# Mutations in a nanobody modelled against a Bacteroidota signal peptidase I

An arginine on a β-strand of the target lies at the centre of the site, where the nanobody's CDR3 loop pairs with its backbone and gathers around its side chain. The target is signal peptidase I from Bacteroidota, possibly a single domain of it, and the binder is a 125-residue VHH. All structures and all changes in binding described here are computational predictions, unconfirmed by measurement.

Target sequence: MNKDKHKKIIRDIGFSLLSEGKVIKIRADGYSMYPSVKPGSIVHIQAITEDTAPIPGEIVVWKRKSKFIVHRLIRIIQNNDNILYVTRGDSCSNEDAPDSADKLVGKVIRIEDPKGCITTGNDLIRKPYYLLNRSLVRILIIFRKLMRILH

Starting nanobody: QVQLVESGGGSVQAGGSLRLSCAASGNIFRLTIMGWFRQGPGKEREGVASISTSYGTTYYTDSVKGRFTISQDNAKNTIYLQMNSLKPEDTAMYFCAGFILGASDDDEDGVEGYWGRGTQVTVSS

The predicted pose of the binder on its target:
């Protein structure tokens, strides 16, 4: 079993930089935000403050068990003193469980895809076509599996 | 792909100094944190010092604070470890490492690491 103690140290440094108000770069490796964030893209993350609160349609970053989770903000639920955020990956079939604002560590202000294309500003804000995106991800996974077999 | 090459190791008497260098090449602009790790005889690998490549913020393990200094020269894509007041306990193979922070959908951690081959530091009594 690989203990990977160094990985926790490095993740903690990343969270600390965000808490100090610095922009950090994170590589997105999954398909959950396809096609807005393609696997291998670099996302630039800004901390959320009272002045930089996210709005629906923006891409936000959760801290979950010392991991970064990058999903799109769908809506905000206000219950008196509680603010809950509902997110969903652009290619996911279901919304994420609502969770508290204190677990949102940042929002995406820039995406650089593997081919070097840059997305910023209002182009980051979207209403995804989830069914199409899920279908595209299935096709991509099938093609990557086929390419490994042929080589 | 990122390649890291350490240099500057050697043998020194207790109380002496050494300066390690780590030259990075390849797709290095994606690295967010670089650092030094060490592995002594019969011990697990441990972190020594780390630096944020974008901001220069430094982090140290307690046993080296005040004695070791990590720094970077972005023009040469190189980080350094200045080791002063060396002790026999500092004897180890020293590894340079570079890291890309990542976001993942699954239970896999989100840190990709690149490692050098290491340089030996030996501190005699």
């Amino acid at each position: 079993m690989n203990k990977d103690k160094h990985k926790k140290i490095i993740r903690d440094i990343g969270f600390s930089l965000l808490s100090e108000g610095k922009v950090i770069k994170i590589r997105a490796d999954g398909y959950s935000m396809y096609p807005s964030v393609k696997p291998g893209s670099i996302v630039h993350i800004q901390a959320i403050t009272e002045d930089t609160a996210p709005i629906p349609g923006e891409i936000v970053v959760w801290k979950r068990k010392s991991k970064f989770i990058v999903h799109r903000l769908i809506r905000i639920i206000q219950n008196n003193d509680n603010i809950l955020y509902v997110t969903r990956g652009d290619s996911c079939s279901n919304e994420d469980a609502p969770d508290s604002a204190d677990k949102l560590v940042g929002k995406v202000i820039r995406i650089e895809d593997p081919k070097g294309c840059i997305t910023t500003g209002n182009d980051l804000i979207r209403k995804p076509y989830y069914l199409l995106n899920r279908s595209l991800v299935r096709i991509l996974i099938i093609f990557r599996k086929l390419m490994r077999i042929l080589h | 792909q990122v390649q890291l090459v350490e240099s500057g190791g050697g043998s020194v008497q207790a109380g002496g100094s050494l300066r390690l260098s780590c030259a990075a090449s390849g797709n290095i602009f994606r690295l967010t944190i670089m650092g030094w790790f060490r592995q002594g005889p019969g011990k697990e690998r441990e972190g020594v010092a780390s630096i944020s490549t974008s901001y220069g913020t430094t982090y140290y393990t307690d046993s080296v604070k005040g004695r070791f200094t990590i720094s970077q020269d972005n023009a040469k894509n190189t980080i350094y470890l200045q080791m002063n007041s060396l002790k026999p306990e500092d004897t180890a193979m020293y590894f340079c490492a570079g890291f890309i922070l990542g976001a993942s959908d699954d239970d896999e951690d989100g840190v990709e690491g690149y490692w050098g081959r290491g340089t030996q530091v030996t501190v005699s009594s």

Numbering is sequential along each chain and follows no antibody scheme. The central arginine is target R27. Beside its strand, a target helix presents H6, K7, I10, R11, I13 and L17 to the binder's CDRs and framework. Each trial mutates the working design, the best so far, and is compared with it. All mutations are in the binder.

Trial 1. F29Y adds a hydroxyl to a CDR1 phenylalanine that only grazes target K25. Predicted affinity increases, and Y29 enters the working design. The tyrosine lies against target E112 and hydrogen bonds to it, while its backbone bonds to target K25. The hydroxyl probably gives the ring a polar anchor that phenylalanine cannot provide.

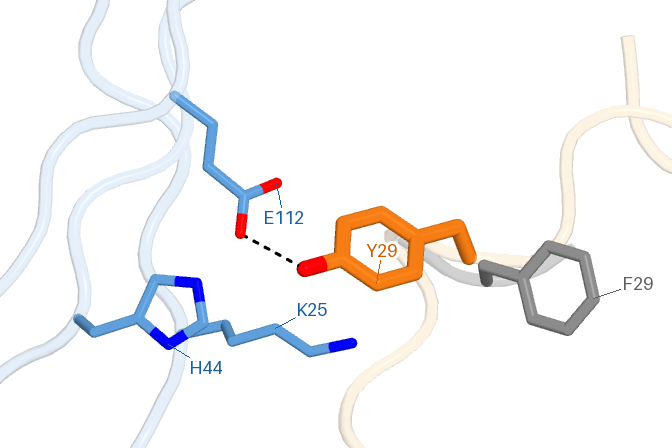
F29Y with target K25, H44 and E112, showing the old side chain in gray, the new one in orange and target residues in blue. Throughout, dashed lines are the polar contacts of just the one model drawn; the description keeps to bonds found in a majority of the models.

Trial 2. I33V shortens a CDR1 side chain resting on target I10 and I13. Y55F removes the hydroxyl from a CDR2 tyrosine that lies against target K22 and V23 and hydrogen bonds to the V23 backbone. The modelled interaction gets much weaker, and neither is kept. V33 scarcely reaches the isoleucines, and F55 retains the packing without the hydrogen bond. Either loss could be responsible.

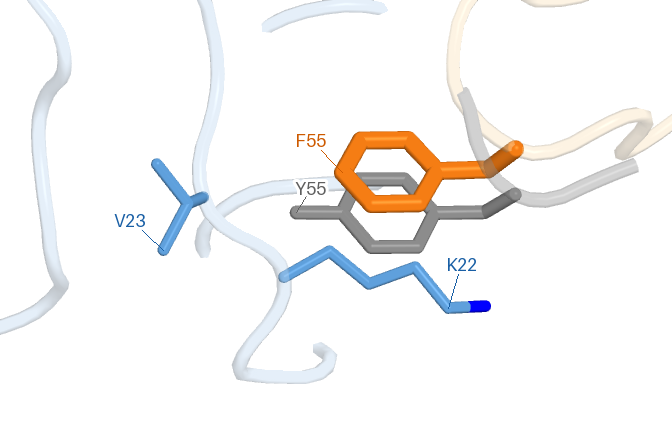
Y55F beside target K22 and V23.

Trial 3. S50F enlarges a CDR2 serine in marginal contact with target I13, and D107Y replaces a CDR3 aspartate whose backbone hydrogen bonds to target K67. Predicted affinity is essentially unchanged, so the working design stays. F50 settles against target I9, I10 and I13, whereas Y107 holds no lasting contact. Binder Y29 and A103 also lose packing with target E112 and F68, respectively. Gains and losses may cancel.

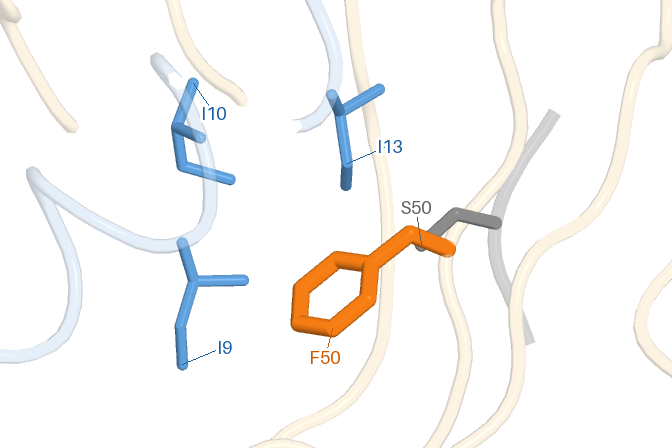
S50F with target I9, I10 and I13.

Trial 4. E112G removes the side chain of the binder's CDR3 glutamate, which forms a salt bridge with target R27. The mutation is computed to be unfavorable and is dropped. Glycine makes no persistent contact with the target. The lost charge pair is the simplest explanation, although added loop flexibility could contribute.

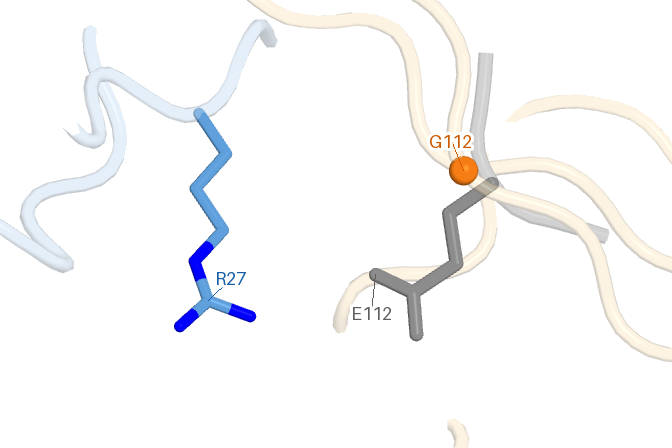
Binder mutation E112G near target R27.

Trial 5. S52V puts a branched, nonpolar residue in place of a CDR2 serine that touches target L17. Predicted affinity decreases, and serine is retained. Valine still meets L17, but binder Y29 loses its hydrogen bond and packing with target E112. The larger side chain may shift the neighboring loops, at a cost that a new bond from binder S54 to target K25 does not repay.

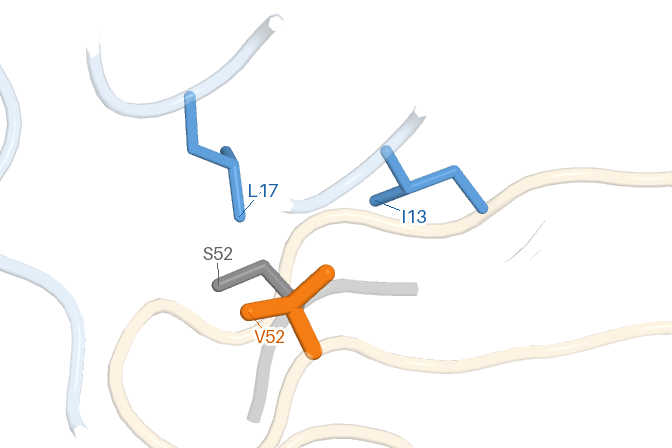
S52V with target I13 and L17.

Trial 6. S52M lengthens the same serine beside target L17, while E108Q neutralizes a CDR3 glutamate that brushes target K67. The pair is computed to be strongly unfavorable and is discarded. M52 contacts target I24 instead of L17, and Q108 remains peripheral. Binder Y29 loses its bonds to target K25 and E112. As with valine, extra bulk at position 52 may displace CDR1, though the lost negative charge could also matter.

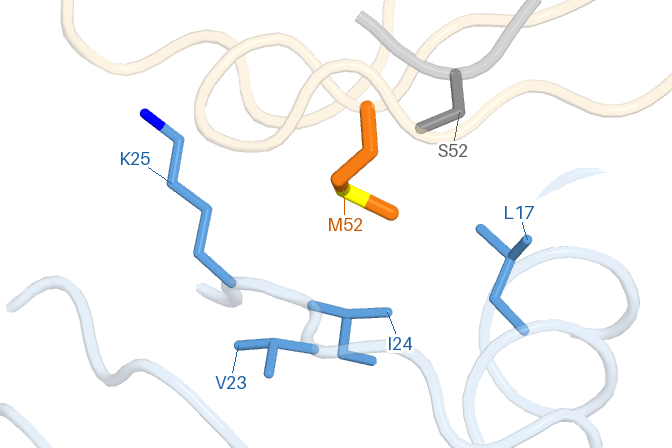
S52M among target L17, V23, I24 and K25.

Trial 7. In CDR3, D109Q neutralizes an aspartate salt-bridged to target K7, and V111L enlarges a valine nestled against target K7, I10 and R11. Predicted affinity falls sharply, leaving the working design as it was. Q109 gives up the salt bridge and only skims target R27, while L111 keeps K7 and I10 but loses R11. This basic stretch of helix plausibly prefers both the acid and the compact valine, but their effects are not separated.

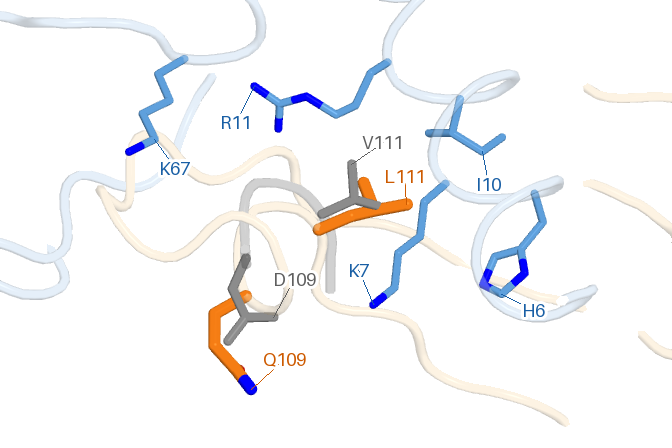
V111L and D109Q with target H6, K7, I10, R11 and K67.

Trial 8. R30S shortens a CDR1 arginine that touches target I42 and sits close to the like charge of target R27. The modelled interaction gets stronger, and S30 is carried forward. Serine preserves the I42 contact without the positive charge. Relief of repulsion probably explains the gain, even though binder E112 now lies near another acid, target D29.

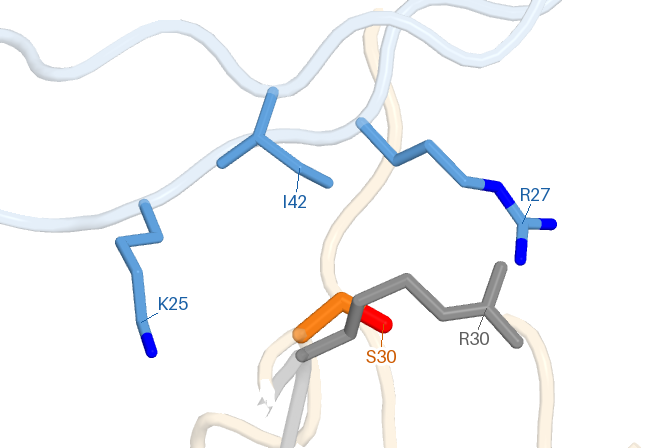
R30S with target K25, R27 and I42.

Trial 9. I33R places a charge at the CDR1 position resting on target I10 and I13, and Y114R replaces a CDR3 tyrosine at the fringe of target R27. The combination is computed to be highly unfavorable and is set aside. The complex cannot be modelled reliably, so new contacts are unknown. An arginine against a hydrophobic patch and another beside R27 are both plausible liabilities.

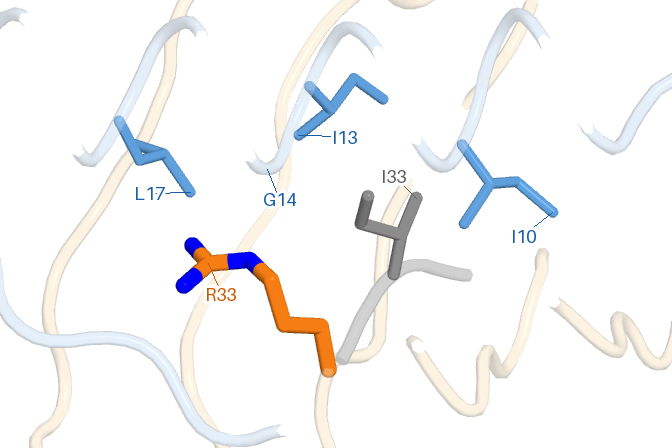
I33R with target I10, I13, G14 and L17.

Trial 10. L31F enlarges a CDR1 leucine that has only slight contact with target K25. Predicted affinity decreases markedly, and leucine stays. F31 makes no sustained target contact, while binder Y29 loses its packing against target K25 and its hold on target E112. The effect appears indirect: the leucine may support the loop shape that presents Y29.

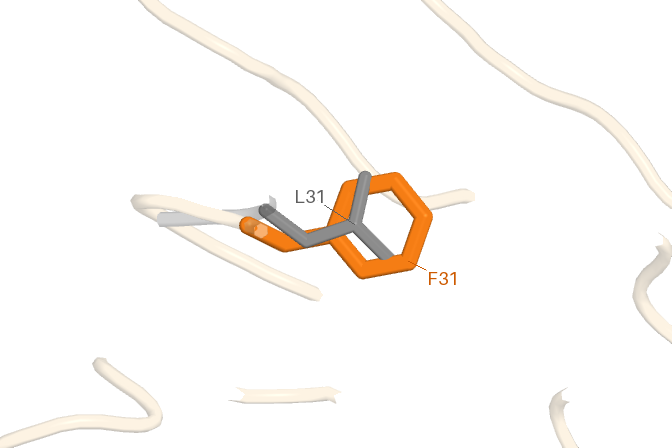
L31F, with no target residue close enough to be drawn.

Trial 11. In CDR3, F99D replaces a phenylalanine lying against target H6 and I10, and G102N adds a side chain to a glycine that lightly touches target I26, R27 and F68. The modelled interaction becomes far weaker, and both are dropped. No trustworthy binding arrangement emerges. Exchanging a packed ring for a carboxylate is likely to be costly, but a contribution from the asparagine cannot be excluded.

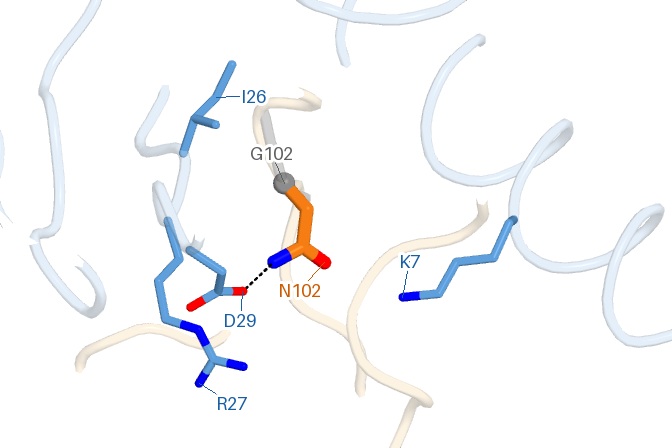
G102N with target K7, I26, R27 and D29.

Trial 12. F99R puts arginine in place of the same ring against target H6 and I10. D109Y replaces the aspartate that pairs with target K7, lies near target D4 and bonds through its backbone to target R11. Predicted affinity drops steeply, so the working design is retained. The binder's placement is too uncertain for contacts to be assigned. Position 99 may tolerate neither charge, although this variant also removes the acid at 109.

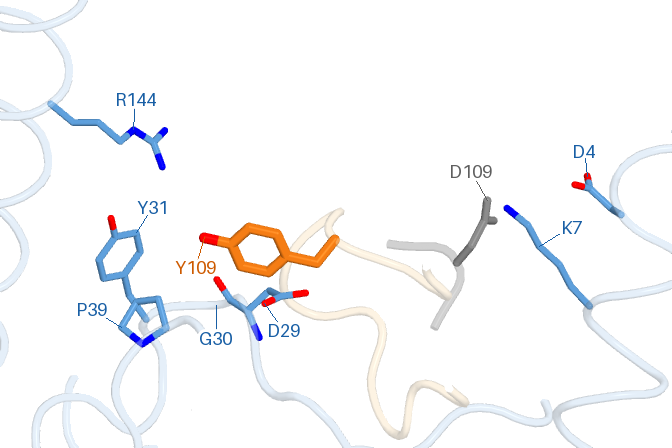
D109Y, laid onto the earlier design's pose, with target residues including D4, K7, D29 and Y31.

Trial 13. S54L substitutes leucine for a CDR2 serine just within reach of target K25. It is computed to be very unfavorable and is not kept. Leucine makes only glancing contact with target V23. The contacts do not explain so large a loss.

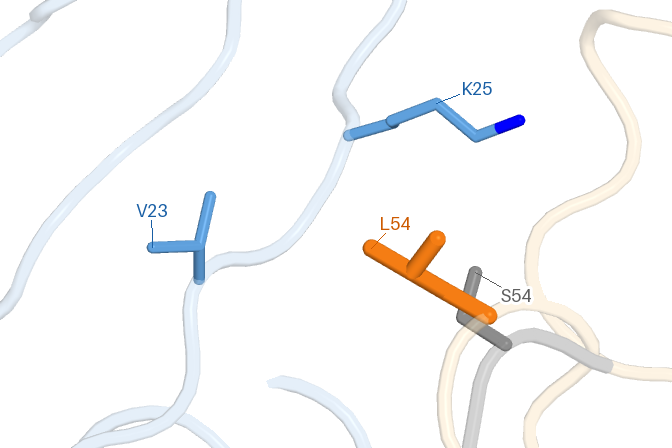
S54L near target V23 and K25.

Trial 14. L101F enlarges a CDR3 leucine that rests against target I10 and I26 and pairs with the R27 backbone. G102R replaces the adjacent glycine, in faint contact with target I26, R27 and F68. Predicted affinity increases, and both join the working design. F101 keeps the earlier contacts and also reaches target G14, I24 and F68. R102 forms a salt bridge with target D29, despite lying near R27. Binder D105 gains contacts with target G30 and Y31, while binder D109 loses its salt bridge to target K7 and bonds to target S66. Fuller hydrophobic packing and the new charge pair may both help, but neither mutation is tested alone.

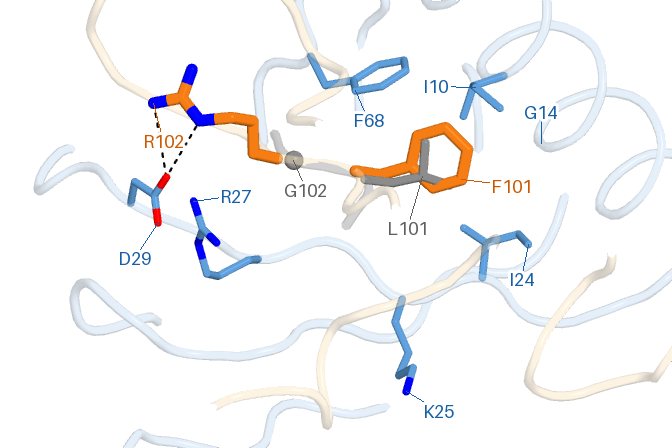
L101F and G102R with target I10, G14, I24, K25, R27, D29 and F68.

Trial 15. D105E lengthens a CDR3 aspartate that touches target G30 and hydrogen bonds to target S32 and the Y31 backbone. The modelled interaction is about as strong as before, and aspartate remains. Glutamate keeps those contacts and adds packing and a backbone bond to S32. This target loop seems to accommodate either acid.

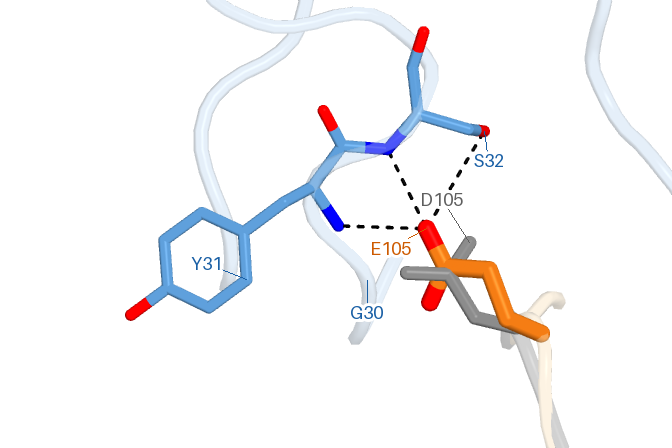
D105E with target G30, Y31 and S32.

Trial 16. S54D introduces an acid at the CDR2 serine bordering target K25, and F99M replaces the CDR3 ring lying against target H6 and I10. The modelled interaction gets weaker, and neither is adopted. D54 forms a salt bridge with K25, while M99 retains I10 but loses H6. The lost aromatic contact may outweigh the charge pair, though position 54 may itself be sensitive to substitution.

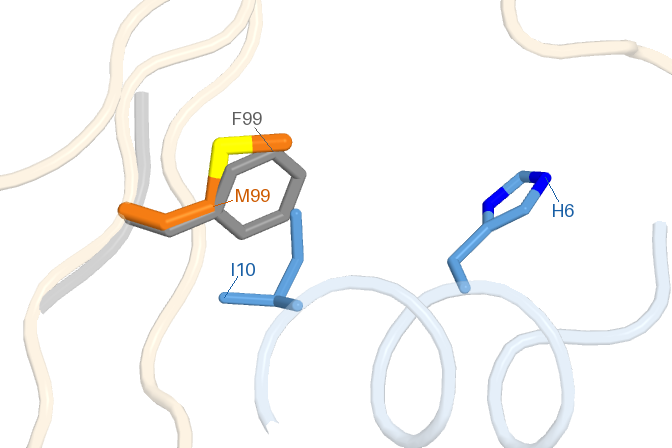
F99M with target H6 and I10.

The best design is that of trial 14, carrying F29Y, R30S, L101F and G102R. Its interface is modelled with confidence, and its predicted affinity is much higher than that of the starting nanobody.

Final nanobody: QVQLVESGGGSVQAGGSLRLSCAASGNIYSLTIMGWFRQGPGKEREGVASISTSYGTTYYTDSVKGRFTISQDNAKNTIYLQMNSLKPEDTAMYFCAGFIFRASDDDEDGVEGYWGRGTQVTVSS

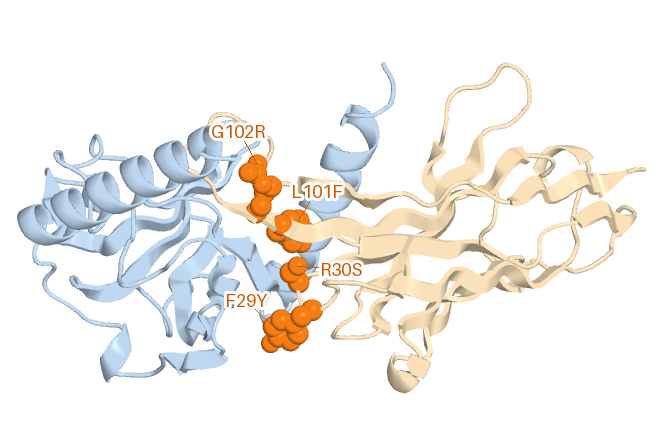
The final complex, with the target in pale blue, the binder in pale orange and side chains that differ from the start as orange spheres.

Against this target, the predictions favor a CDR3 that pairs with the backbone of target R27 and D29 through binder positions 101 and 103, with phenylalanine at 101 between helix and strands. Binder I33, F99 and V111 supply nonpolar cover for target I10. The favored charges have specific partners: binder E112 with target R27, binder R102 with target D29, and binder D109 with the basic helix. Either acid suits binder position 105. Tyrosines at binder 29 and 55 combine packing with hydrogen bonds, to target E112 and the V23 backbone respectively, and serine is preferred to arginine at 30.

The predictions disfavor added bulk at binder positions 31, 52 and 54, and removal of the glutamate at 112. They also argue against charges at 33 or 99 and loss of the acid at 109, although that evidence comes only from paired mutations.